The target is a DUF5331 domain-containing protein from Cyanophyceae.

Target sequence: MSFFEQIKPSIKSKWLDYYENNHEWLKLLMEGGEFVETPDGGRRPQGSVVIGAVSSMEPRLAEILYHFFLVHANYDTVVDVIGLNFDPTKTLTNLQSSGAAAKPVVAPPPKVPAPAPAE

Starting binder, a nanobody: QVQLVESGGGMVQPGGSLRLSCAASGFTISNLSMSWVRRAPGKGPEWVSTITAFTGTISYADSVKGRFTISRDNAKNTLYLQMNSLKPEDTALYYCARASISGLMYVITHWGQGTQVTVSS

Here is the predicted structure of the unmutated complex.
Amino acid sequence: MSFFEQIKPSIKSKWLDYYENNHEWLKLLMEGGEFVETPDGGRRPQGSVVIGAVSSMEPRLAEILYHFFLVHANYDTVVDVIGLNFDPTKTLTNLQSSGAAAKPVVAPPPKVPAPAPAE
Amino acid sequence: QVQLVESGGGMVQPGGSLRLSCAASGFTISNLSMSWVRRAPGKGPEWVSTITAFTGTISYADSVKGRFTISRDNAKNTLYLQMNSLKPEDTALYYCARASISGLMYVITHWGQGTQVTVSS
């Protein structure tokens, strides 16, 4: 398994988590015309947004990006190659509708939070 | 910085009701899947309920279905759990929790200090 194939699942999870956390302003951005149509019949943020977000969360992506941009690949080509050329809203909707999303993993054991200081 | 502060616990007789609140700060509660988890004395954590971010899909553990209702007030950035028809087995420390996506599944990443619910028979 290539290095890139090893990090693809991590990249997808990090992008979906980022998109969920930021969906209100990303939705407004796309409503304002800043989107790319996706092969699954949906849409996503422009490639610069996607790449900016995931590269900050997966530093191992930096060398891959260097080589892509050395040959003048555009952002949307890179998004496709790294497996993120899909509608994240559709993917999150499916994930949230599955049993896995309805019942989050509590193991490995949730850390019991430190008690709040007495007031 | 992310904080979750639970309140509304207390002592109640079997068949009674309580409403738990969870005030969130450092993030917008409507953007994330939120859960209630409880820990009974001498037991591990038990998932109680979830409300999802996008779909608003609500789910409950079988042990509380029909008795508990999860909701949120986005204007107050607060999550709620309405608990009706309480039973002694509902006695536990109740935690508000937020989930993140890891490995294409939701995983608890942050939770509060908990609020004690005691149902005395």

Every structure and change in binding described here comes from computation, not measurement.

The first design makes the swap T50Y in the binder's CDR2 (numbering runs sequentially along each chain), where threonine grazes target A102 and P104. Carrying T50Y, the binder is predicted to attach about as firmly as before. Tyrosine rests on P104 and binder A53 gains a backbone hydrogen bond to target Q96, but binder F54 leaves target T89. These changes may cancel, and the starting sequence remains the parent.

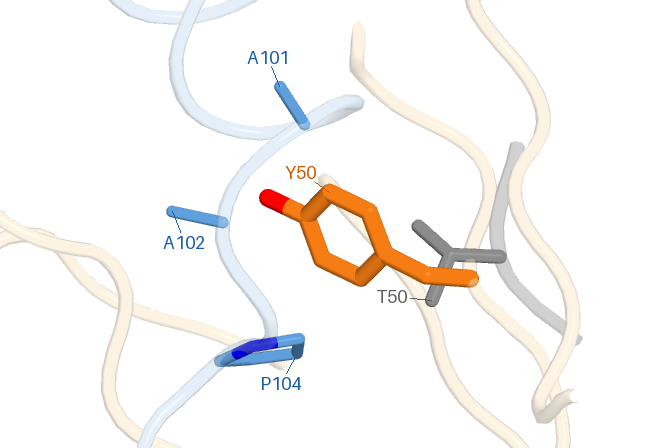
T50Y, with the old side chain in gray, the new one in orange, and target A101, A102 and P104 in blue. The close-ups each come from a single predicted structure, whose polar contacts are dashed; the description keeps to bonds found in a majority of the models.

T28Y changes a CDR1 threonine that has no lasting contact with the target. According to the structural model, binding is essentially unaffected. Tyrosine finds no steady partner either, so the position probably lies outside the interface.

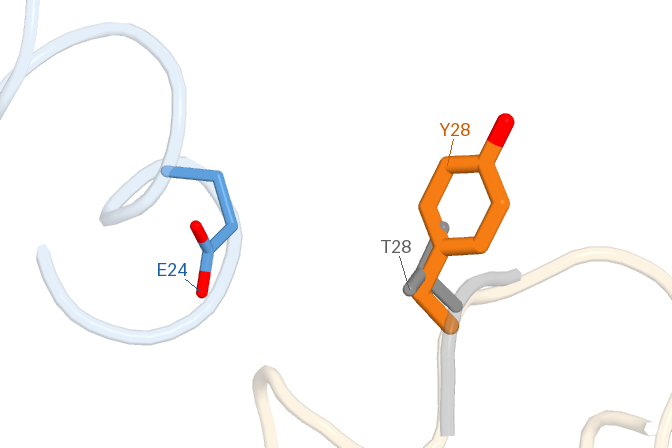
T28Y, shown with target E24.

S59R replaces a CDR2 serine that brushes target A102. The model estimates little change in binding. Arginine lies against target G99 and A102, but neither offers a complementary charge, which may explain why the added contact counts for little. Serine stays.

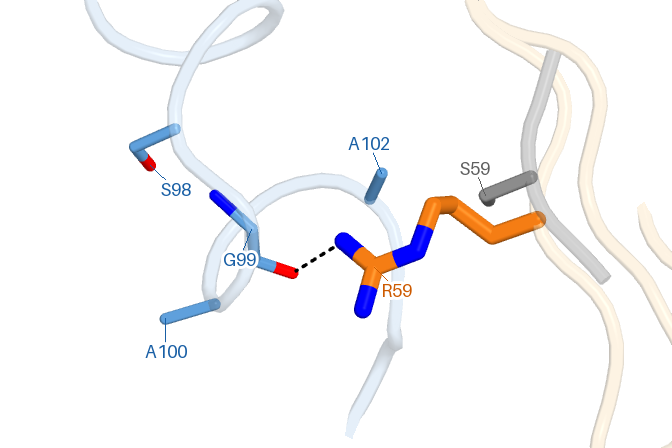
S59R with target S98, G99, A100 and A102.

I101H alters CDR3, where isoleucine nestles among target S13, L16, D17 and L95, its backbone hydrogen-bonded to D17. With I101H, the modelled complex seems far more loosely bound. No reliable binding geometry emerges, but a polar, flat imidazole plausibly suits this leucine-lined site poorly. The swap is dropped.

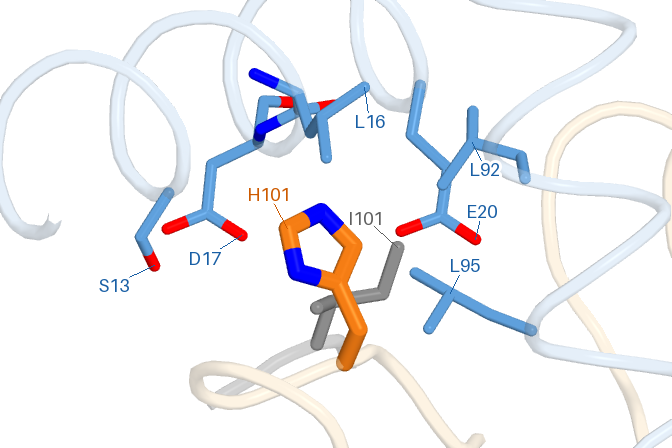
I101H amid target S13, L16, D17 and L95.

N31H replaces a CDR1 asparagine that touches target N21, H23 and E24 and hydrogen-bonds to the N21 backbone. The binder is expected to hold the target about as firmly. Histidine contacts and hydrogen-bonds to E24 instead, while binder L32 reaches target E20 and binder T55 loses a hydrogen bond to target Q96. The trade appears even, and the parent stands.

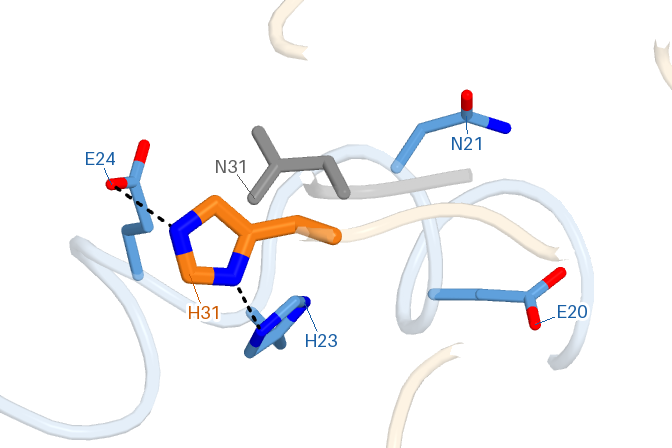
N31H beside target E20, N21, H23 and E24.

S59Y puts tyrosine in place of the CDR2 serine beside target A102. The binder forms a predicted interaction stronger than the parent's, and this design becomes the parent. Like arginine, tyrosine covers target G99 and A102, but it also hydrogen-bonds to the backbone of target Q96 and S97. Those bonds, made by a hydroxyl on a rigid ring, probably make the difference. Elsewhere, binder R98 gains a hydrogen bond to target N21.

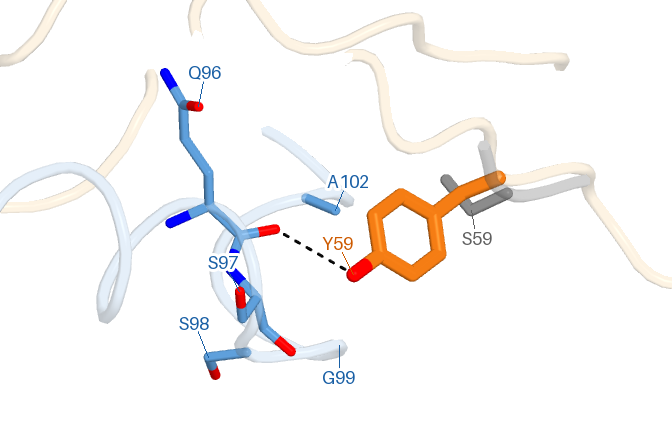
S59Y with target Q96, S97, G99 and A102.

T52R changes a CDR2 threonine that leans on target Q96. Carrying T52R, the binder is predicted to attach far less firmly. Its placement becomes uncertain, perhaps because a long, charged side chain cannot be accommodated so close to Q96. Threonine stays.

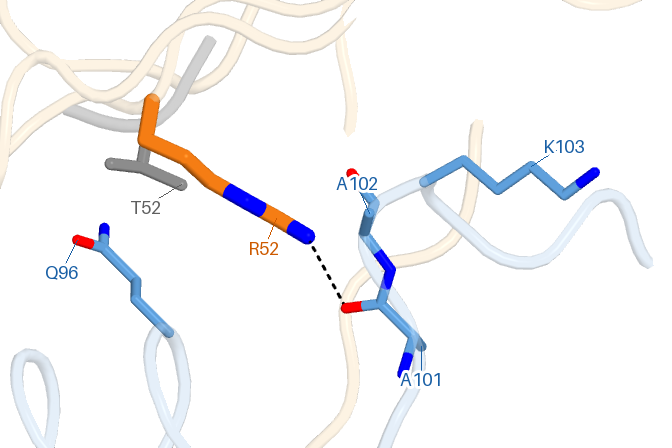
T52R near target Q96, A101, A102 and K103.

T55N replaces another CDR2 threonine, whose backbone hydrogen-bonds to target Q96. In the structural model, the swap decreases binding and is set aside. Asparagine keeps no stable contact, and neighbouring binder F54 loses target Y19 and E20 along with its own backbone bond to Q96. The branched threonine may help hold this loop in shape.

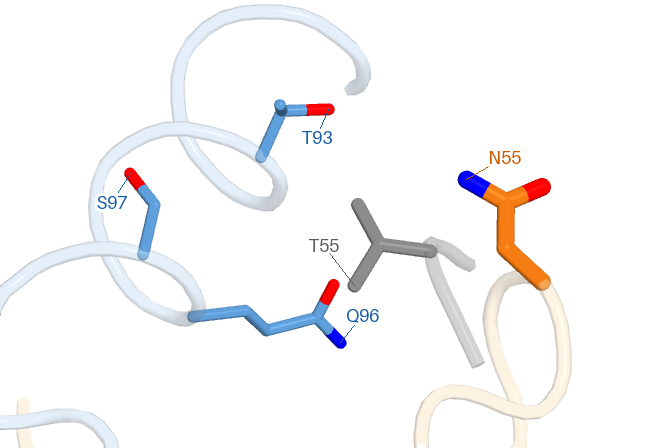
T55N with target T93, Q96 and S97.

A99R exchanges a CDR3 alanine that only skims target E20 and P104. The model estimates sharply diminished binding and gives no dependable arrangement of the complex. Although arginine could in principle pair with E20, there is probably too little room for it. The parent is unchanged.

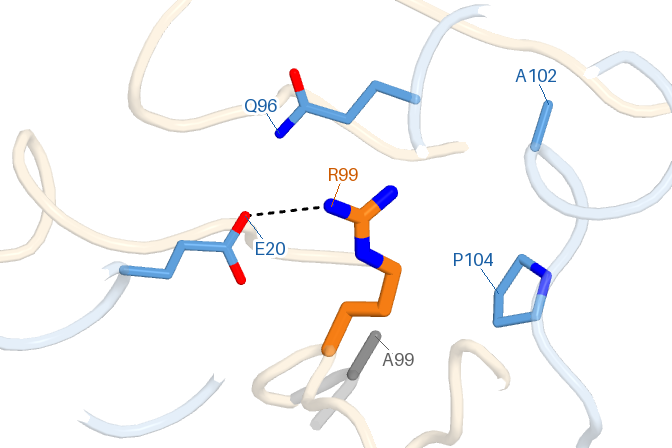
A99R among target E20, Q96, A102 and P104.

L32Y replaces a CDR1 leucine in faint contact with target N21. With L32Y, the computed complex seems more tightly bound, and the swap is carried forward. Tyrosine settles against N21, whose flat amide may suit an aromatic ring. This apparently outweighs the loss of binder R98's hydrogen bond to N21 and of the contacts from binder N31 and I101 to target H23 and L95, respectively.

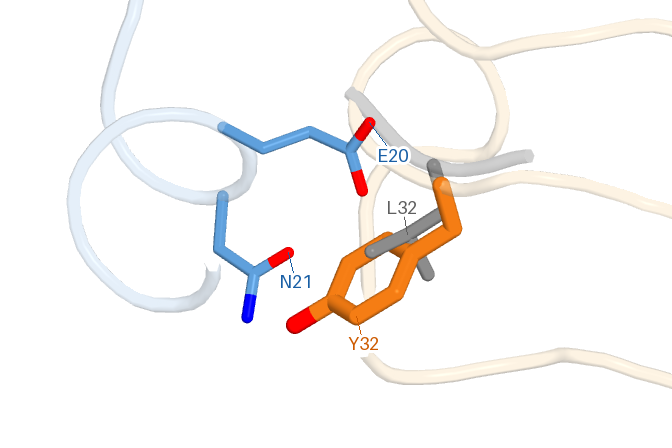
L32Y beside target E20 and N21.

Y106L changes a CDR3 tyrosine that touches target E20, L95, Q96, A102 and P104, hydrogen-bonds to E20 and Q96, and pairs backbones with target V105. The binder is predicted to hold the target far less firmly, and it cannot be positioned with confidence. Leucine lacks both the ring and the hydroxyl, so it presumably cannot bridge the two target helices. Tyrosine is retained.

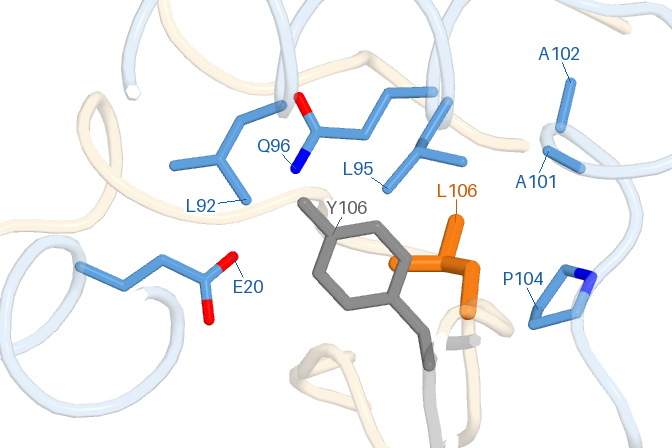
Y106L with target E20, L95, Q96, A102 and P104.

S100V replaces a CDR3 serine that just reaches target D17. The computed interaction is weaker than the parent's, so serine stays. Valine makes fuller contact with D17, but pressing a nonpolar group against a carboxylate probably displaces water without supplying a hydrogen bond in return.

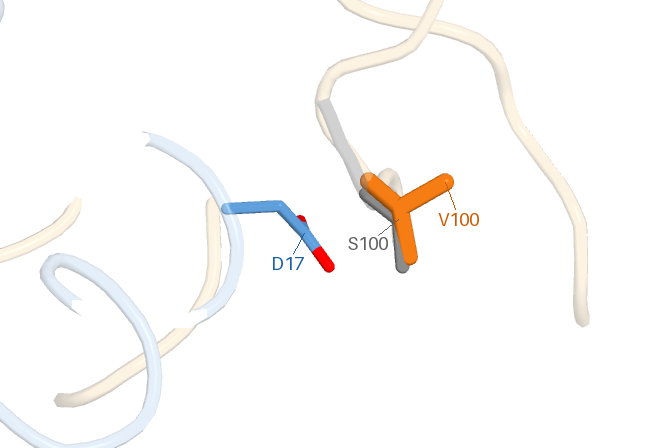
S100V next to target D17.

T52I puts isoleucine in place of the CDR2 threonine resting on target Q96. Carrying T52I, the binder is expected to attach less firmly, and the parent stands. Isoleucine still meets Q96, but binder N31 and Y59 lose hydrogen bonds to the backbones of target N21 and S97, and Y59 leaves target G99. Extra bulk on a side chain branched next to the backbone may nudge the binder out of register.

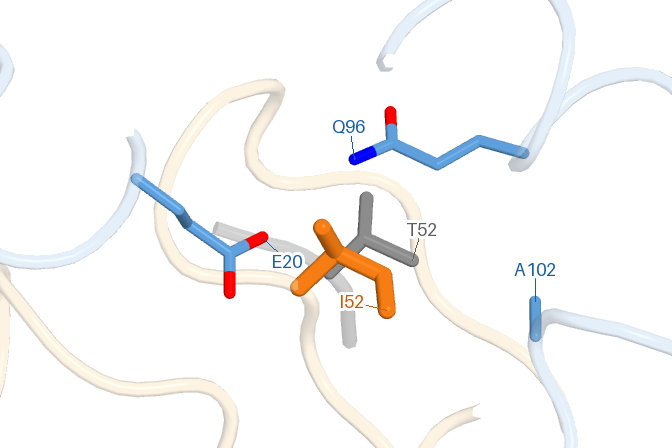
T52I with target E20, Q96 and A102.

T57I changes a CDR2 threonine that lightly touches target Q96. According to the model, the swap increases binding, giving a new parent. Isoleucine lies across target Q96 and S97, and binder A53 gains a backbone hydrogen bond to Q96. The larger side chain likely fills space that threonine leaves open at this helix end.

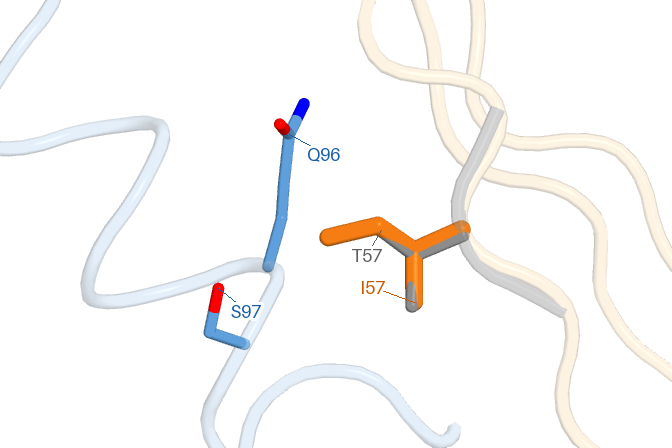
T57I beside target Q96 and S97.

S100R places arginine at the CDR3 serine bordering target D17. The model estimates a steep fall in binding, with no trustworthy structure for the complex, and the swap is dropped. Since both valine and a residue of complementary charge fare worse than serine, size may matter more here than charge.

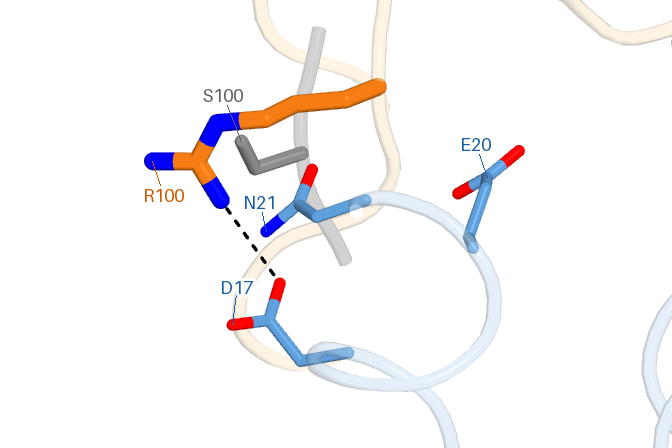
S100R with target D17, E20 and N21.

I108G replaces a CDR3 isoleucine that sits against target P104 and V106 while its backbone hydrogen-bonds to that of target V105. With I108G, the predicted complex seems more loosely bound. The backbone bond survives and binder I101 regains target L95, but the contacts with P104 and V106 vanish. That nonpolar contact appears to matter in its own right, and isoleucine is kept.

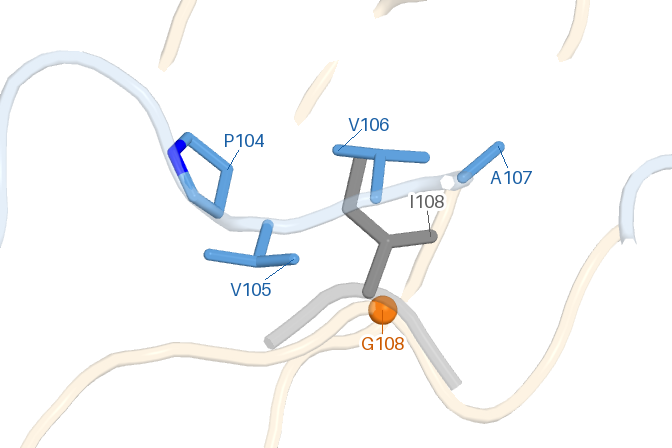
I108G along target P104, V105, V106 and A107.

T52L substitutes leucine for the CDR2 threonine against target Q96. The binder is predicted to hold the target more firmly, and the swap is kept. Leucine maintains the Q96 contact, binder S33 gains backbone and side-chain hydrogen bonds to target E20, and binder N31 now bonds to target N21 through its own backbone instead of its side chain. Uncharged, shorter than arginine and branched farther out than threonine or isoleucine, leucine may let CDR1 seat better. The comparison is imperfect, because the other swaps at this position were made without T57I.

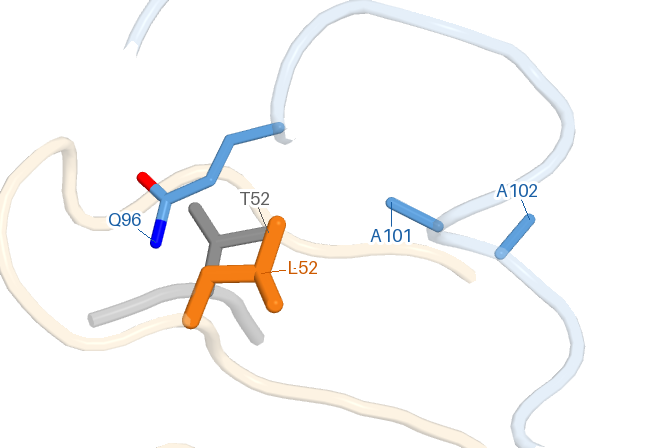
T52L near target Q96, A101 and A102.

This design, combining L32Y, T52L, T57I and S59Y, is the best of the series, and its predicted binding is far better than that of the starting nanobody.

Final sequence: QVQLVESGGGMVQPGGSLRLSCAASGFTISNYSMSWVRRAPGKGPEWVSTILAFTGIIYYADSVKGRFTISRDNAKNTLYLQMNSLKPEDTALYYCARASISGLMYVITHWGQGTQVTVSS

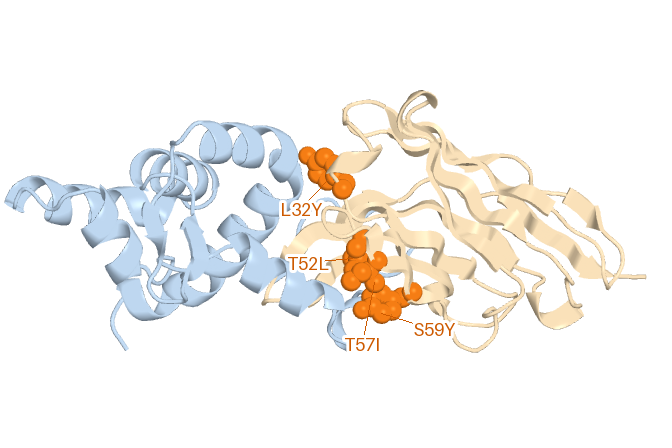
The final complex, with the target in pale blue, the binder in pale orange and the changed side chains as orange spheres.

The predictions favor a binder that grips the target helices around E20 and Q96 while pairing its CDR3 backbone with target V105. In CDR3 they favor tyrosine at 106 to bridge the helices, and aliphatic side chains at 101, for target L16 and L95, and at 108, for the proline-rich loop. In CDR2 they favor leucine at 52, threonine at 55 and isoleucine at 57 around target Q96, with tyrosine at 59 bonding to the backbone at the helix end. In CDR1, tyrosine at 32 suits target N21. Binder F54 and framework P45, W47 and W111 also contribute contacts, though no swap tests them.

The changes to avoid in the binder are arginine at 52, 99 or 100, isoleucine at 52, asparagine at 55, valine at 100, histidine at 101, and trimming the side chains at 106 or 108. Positions 99 and 100 seem best kept small, even beside acidic target residues, while the swaps tried at 28, 31 and 50 make little predicted difference.